A histidine followed by three glycines makes a distinctive landmark on Rof, a transcriptional antiterminator from Chromatiales. It sits in a loop beside strands rich in lysine and arginine, and this patch was the site for an antibody Fv. The structures and binding effects described here are model predictions, so experiments might tell a different story.

The target sequence, possibly one domain of the protein: MSDYLPIDCGLHSQYELLAMHQQKVILYYFDEQGVSRQLKGRVKDVLTRDEAEYLSLRLHGGGDRLIRLDRIQRFAKELG

The starting antibody: VH: QVQLQQSGAELVRAGSSVKMSCKASGYTFTDHNINWVKQRPGQGLEWIGYIYPGDGFTSYNEKFKGKTTLTVDRSSSTAYMQLRSLTSEDAAVYFCARLVNDPDNELETRMDSWGQGTTLTVSS VL: DIQMTQTTSSLSASLGDRVTISCRASQDVLSYVNWYQQKPDGTVKLLIYYASNLYSGVPSRFSGSGSGTDYSLTISNLEHEDIATYFCQQDLYDPETFGGGTKLEIK

Numbering runs sequentially along each chain. Antibody residues are marked heavy or light, and unmarked residues belong to the target.

At the start, heavy N33, Y50, L99 and T109 gathered around the histidine, H60. Heavy CDR-H3 also reached across the strand from Q38 to K40, while heavy D55, heavy E106 and light D94 formed salt bridges with R58, R65 and K24, respectively. Each round mutated the best design so far, called the template.

Round 1 combined heavy Y52M and heavy N105T. The tyrosine had rested against R58, while the asparagine only grazed Q38. The pair was predicted to be strongly deleterious. No reliable pose emerged, so there were no new contacts to inspect. An aromatic ring can offer arginine a flat surface that methionine lacks, but either mutation could have been responsible.

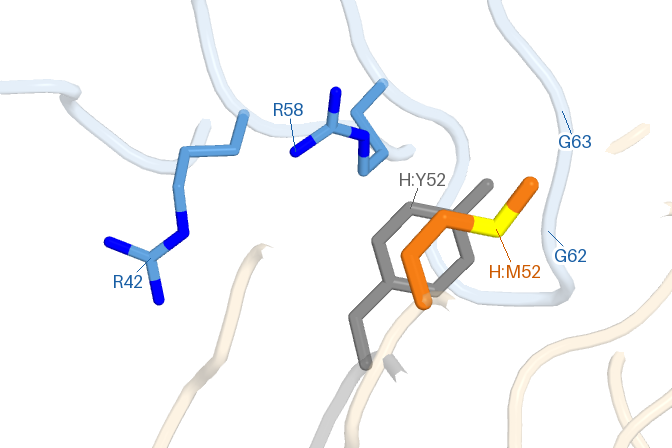
Heavy Y52M near R42, R58, G62 and G63, with the old side chain in gray, the new one in orange and target residues in blue. Here and below, any dashes link polar atoms that lie close in one sampled model; the text follows the consensus of the predictions, so the two can differ.

Round 2 replaced two leucines through heavy L99A and heavy L107D. The first had touched H60 and G61, and the second I26, Q38, L39 and K40. This design was expected to be a much stronger binder and became the template. The pose shifted, with heavy A99 against G61 and heavy D107 hydrogen bonding to Q38 and, through backbone, to K40. Light D91 also gained a salt bridge with K40. Removing bulk may have let the antibody settle into a better fit.

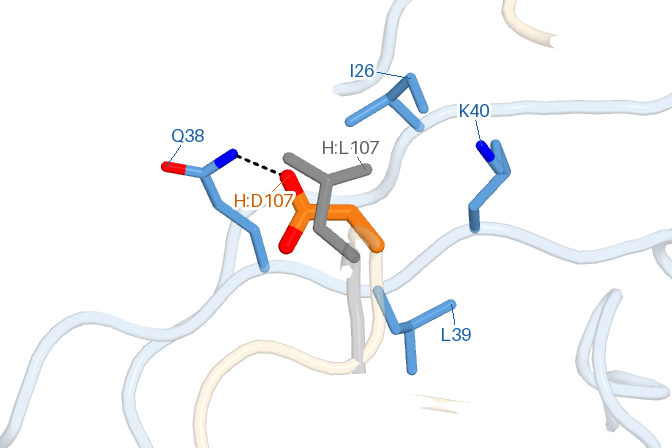
Heavy L107D beside I26, Q38, L39 and K40.

In round 3, heavy A99L put leucine back where alanine had been touching G61. The variant scored below the template. The pose moved again: the leucine met G62, and heavy Y52 lost contact with R58 and G63. This single reversal suggested that the alanine had contributed to the previous gain, probably by letting the glycine loop come close.

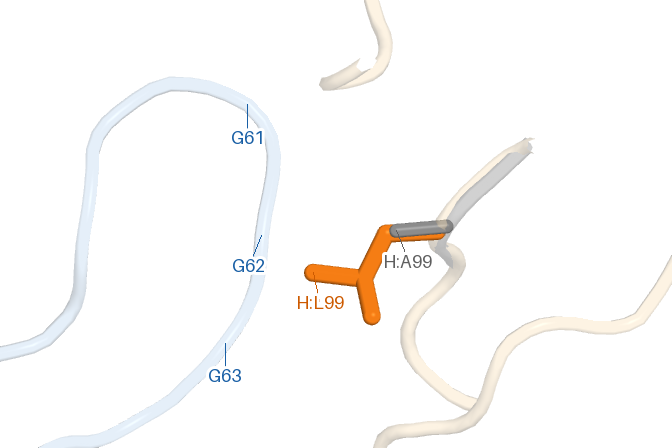
Heavy A99L near G61, G62 and G63, with the old binder laid onto the new pose.

Round 4 tested heavy N101Y. The asparagine had lain against L59 and G61 and hydrogen bonded to the backbone of G61 and G62. The mutant was predicted to bind far more weakly, and it could not be placed on the target with confidence. Glycines leave their backbone accessible to a small amide, and a bulky ring probably could not make the same approach.

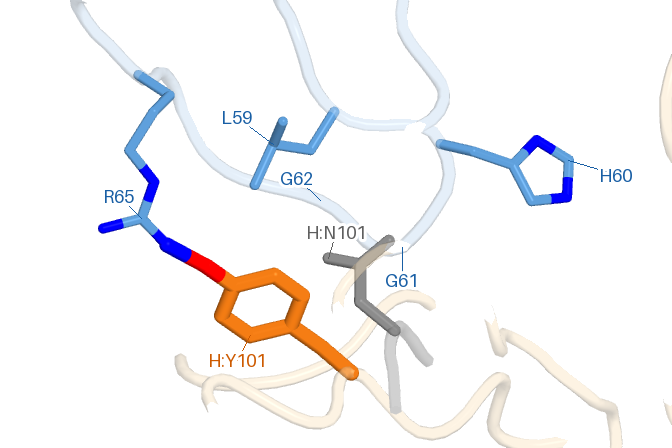
Heavy N101Y with L59, H60, G61, G62 and R65.

Round 5 paired heavy T109A with light D94R. The threonine had hydrogen bonded to K40 and touched H60, while the aspartate, in this template, formed a salt bridge with R42 and lay near the like-charged E78. The modelled interface deteriorated sharply, leaving no dependable pose. Losing a hydroxyl or bringing a positive charge toward R42 could each have hurt.

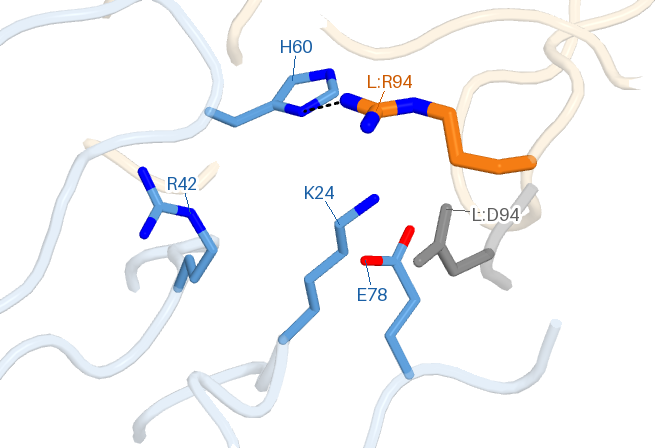
Light D94R among K24, R42, H60 and E78.

Heavy D107A and heavy R110F came together in round 6. The aspartate had contacted Q38, L39 and K40, whereas the arginine had no consistent partner on the target. The result was predicted to bind more tightly, and both mutations entered the template. Heavy A107 gave up the hydrogen bond to Q38 but kept the packing and the backbone hydrogen bond to K40, and heavy N105 now leaned on Q38. Heavy F110 made no lasting contact. An acid was apparently unnecessary at heavy 107, though the gain could not be assigned to either mutation.

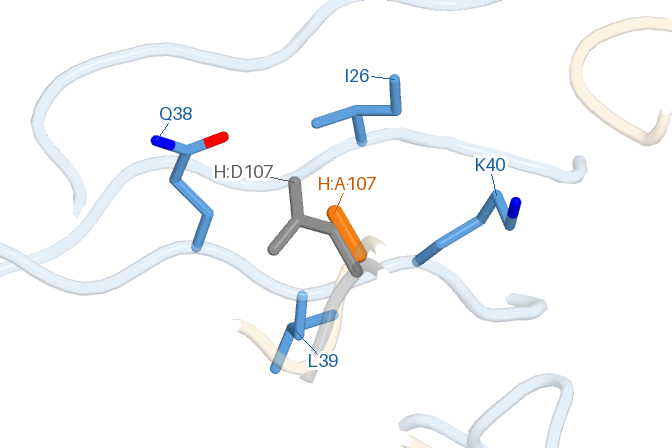
Heavy D107A alongside I26, Q38, L39 and K40.

Round 7 added a hydroxyl with heavy F57Y, where phenylalanine had touched Q22, R42 and R58. The mutation was predicted to be beneficial and was carried forward. The tyrosine concentrated on R42, both packing against it and hydrogen bonding to it. That bond was the likely benefit, since tyrosine offers arginine a polar partner as well as a ring.

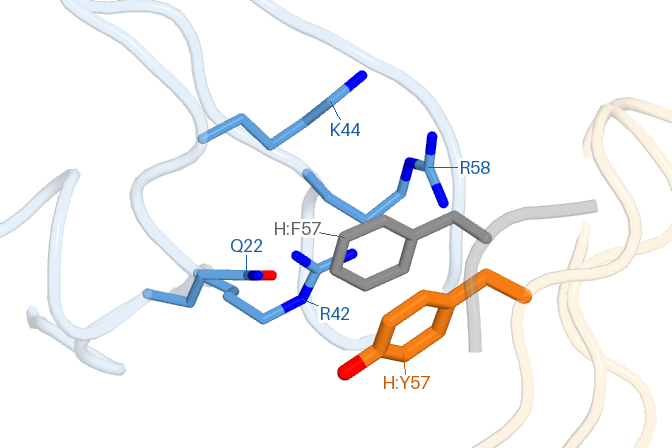
Heavy F57Y near Q22, R42, K44 and R58.

Round 8 introduced two aromatics, heavy N105Y and light D94W. The asparagine had rested on Q38, and the aspartate now paired with K24 and touched G80, still close to E78. The design scored far below the template. The tyrosine hydrogen bonded to Q38 and the tryptophan lay against K24 and H60, but the salt bridge was gone. So were backbone hydrogen bonds from heavy E106 to Q38, heavy A107 to K40 and light L92 to K24. One or both rings may have pushed the loops off the strands.

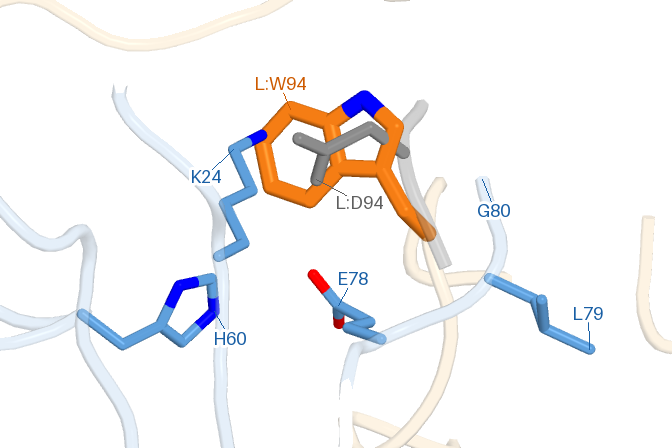
Light D94W with K24, H60, E78, L79 and G80.

In round 9, heavy D104L replaced an aspartate that only brushed R37. The change was predicted to be neutral, and the template stayed as it was. Leucine made equally little contact, suggesting a position too peripheral for its charge to matter much.

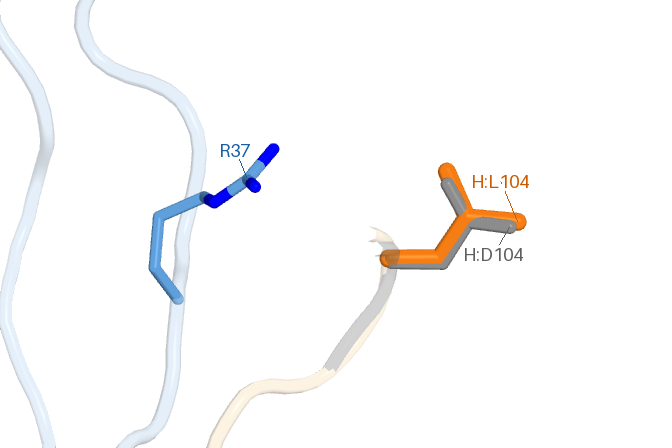
Heavy D104L and R37.

Round 10 tried heavy D104S at the same spot near R37, together with light Y32F, whose tyrosine had packed against I26. The variant scored about level with the template and was not kept. Serine also just skimmed R37, and phenylalanine preserved the contact with I26. The ring, more than its hydroxyl, seemed to be what that isoleucine needed.

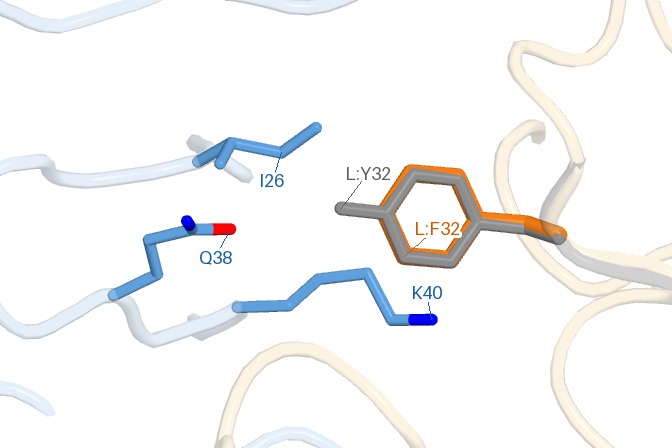
Light Y32F near I26, Q38 and K40.

Round 11 joined heavy N101T to heavy N105R, changing the asparagines that held the glycine loop and touched Q38, respectively. This was expected to be a much weaker binder. Threonine kept the hydrogen bond to G61 but lost the one to G62, and arginine scarcely reached R37 and Q38. Heavy E106 and A107 also lost their backbone hydrogen bonds to the strand. The shorter reach of threonine, or a new positive charge near R37, may have unsettled CDR-H3.

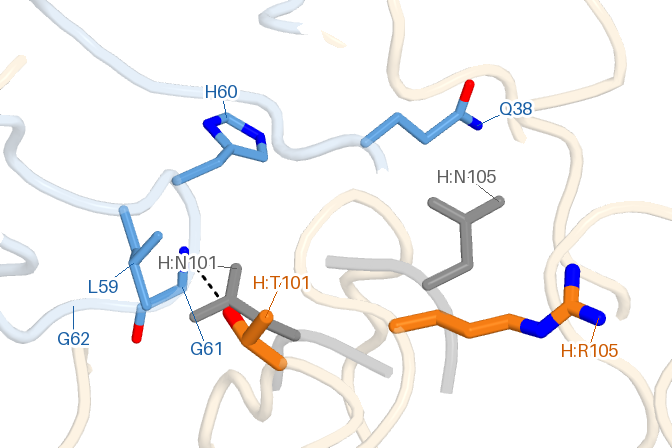
Heavy N101T and heavy N105R with Q38, L59, H60, G61 and G62.

Round 12 made heavy Y57M and heavy N101Q, replacing the tyrosine on R42 and lengthening the amide at G61 and G62. The modelled interface deteriorated. Glutamine retained the contacts of the asparagine, but methionine left R42 for K44. Although heavy S59 picked up a hydrogen bond to R42, light L92 and D94 lost their bonds to K24. The missing tyrosine was a plausible cause, but the longer amide could also have nudged the fit.

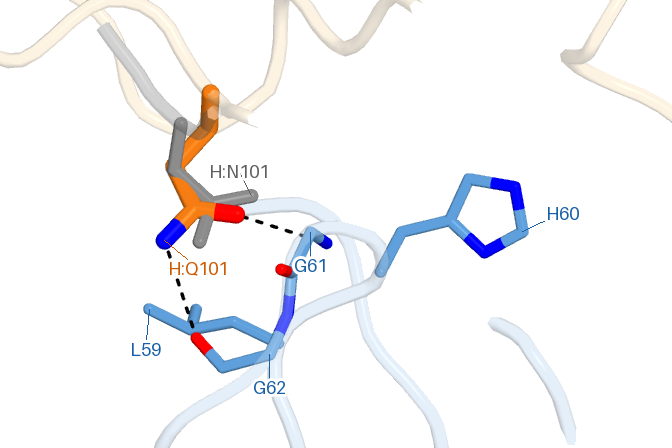
Heavy N101Q beside L59, H60, G61 and G62.

Round 13 tested heavy T109Q, at a threonine that by then contacted only H60. The mutant was predicted to bind more weakly. Glutamine reached both H60 and G61, and new hydrogen bonds appeared elsewhere, to Q38 and H60. However, heavy A107 lost its backbone hydrogen bond to K40, light D91 its salt bridge with K40, and light Y32 its contact with I26. The longer side chain apparently traded valuable contacts for less useful ones.

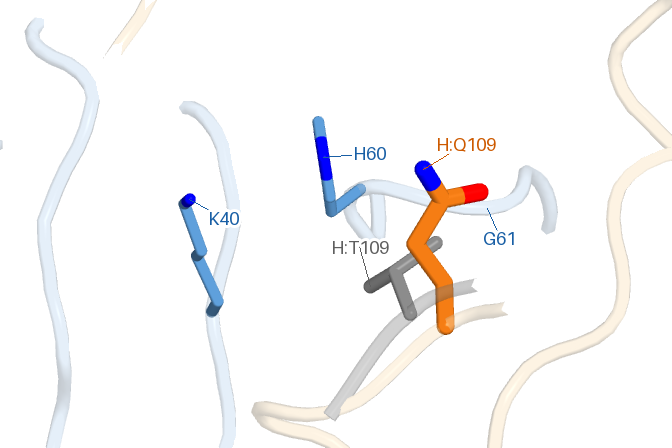
Heavy T109Q near K40, H60 and G61.

In round 14, heavy A99G and heavy N101T changed two residues that both lay against G61, the asparagine also bonding to the loop backbone. Together they were predicted to be highly deleterious. Glycine made no stable contact, and threonine hardly touched G61. Heavy N33 lost its hold on G61 too, and heavy Y52 left R58. Trimming both side chains probably left the loop with too little support.

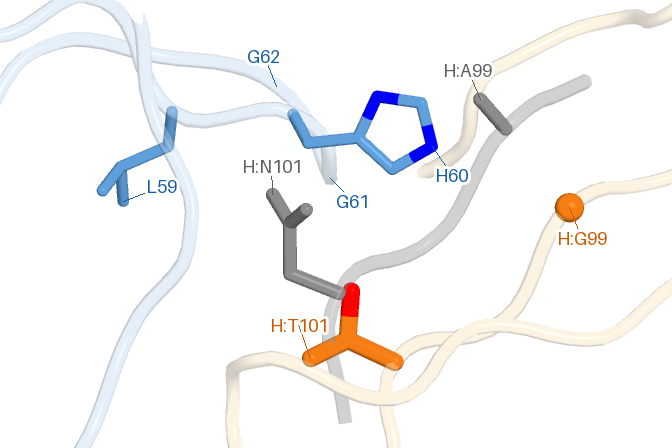
Heavy N101T and heavy A99G around L59, H60, G61 and G62.

Round 15 tried heavy A107M, where alanine sat against Q38 and L39 with a backbone hydrogen bond to K40. The variant scored far below the template and yielded no convincing pose. A long side chain probably interfered with the close approach to this strand, consistent with the earlier gains in designs that shortened this residue.

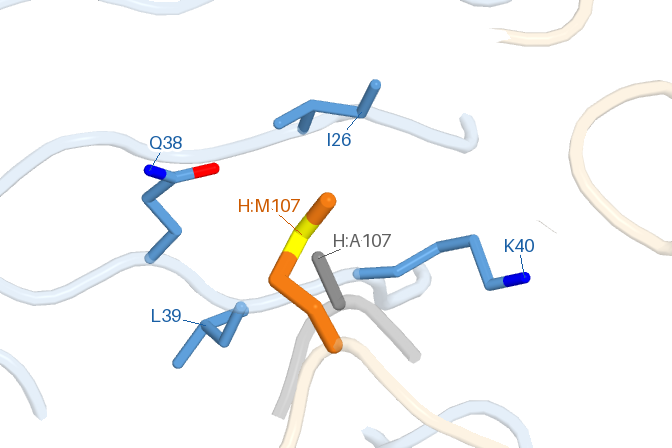
Heavy A107M next to I26, Q38, L39 and K40.

The best design overall was the one from round 7, carrying heavy F57Y, L99A, L107A and R110F with the light chain unchanged. It had a confidently modelled interface and was predicted to bind much more tightly than the starting antibody.

Its sequence: VH: QVQLQQSGAELVRAGSSVKMSCKASGYTFTDHNINWVKQRPGQGLEWIGYIYPGDGYTSYNEKFKGKTTLTVDRSSSTAYMQLRSLTSEDAAVYFCARAVNDPDNEAETFMDSWGQGTTLTVSS VL: DIQMTQTTSSLSASLGDRVTISCRASQDVLSYVNWYQQKPDGTVKLLIYYASNLYSGVPSRFSGSGSGTDYSLTISNLEHEDIATYFCQQDLYDPETFGGGTKLEIK

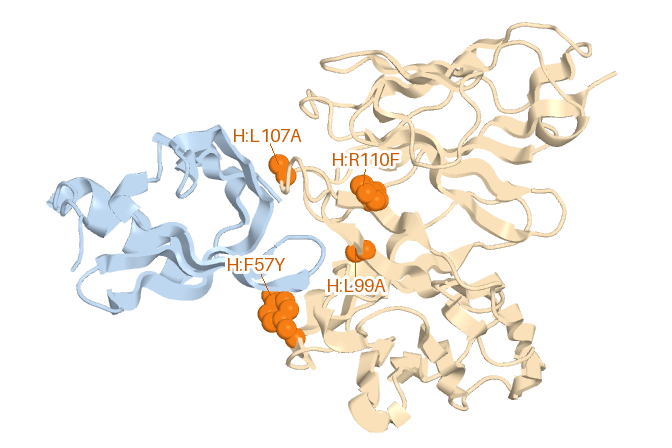
The whole final complex, with the target in pale blue, the antibody in pale orange and side chains that differ from the start as orange spheres.

For this target, the predictions favored a close fit to exposed backbone. At the loop from H60 to G62, that meant alanine at heavy 99, a hydrogen-bonding asparagine at heavy 101 and a compact threonine at heavy 109. Along Q38 to K40, it meant a small residue at heavy 107, with backbone hydrogen bonds from both it and heavy E106.

Around that core, the best model used tyrosines at heavy 52 and 57 against R58 and R42, and an aromatic ring at light 32 against I26. Acids at heavy 55, heavy 106, light 91 and light 94 met R58, R65, K40 and K24, respectively, although none was tested alone. Heavy 104 tolerated varied side chains. The predictions argued against extra bulk at heavy 99, 101, 107 and 109 and, less certainly, against replacing the aspartate at light 94 or adding positive charge opposite this basic surface.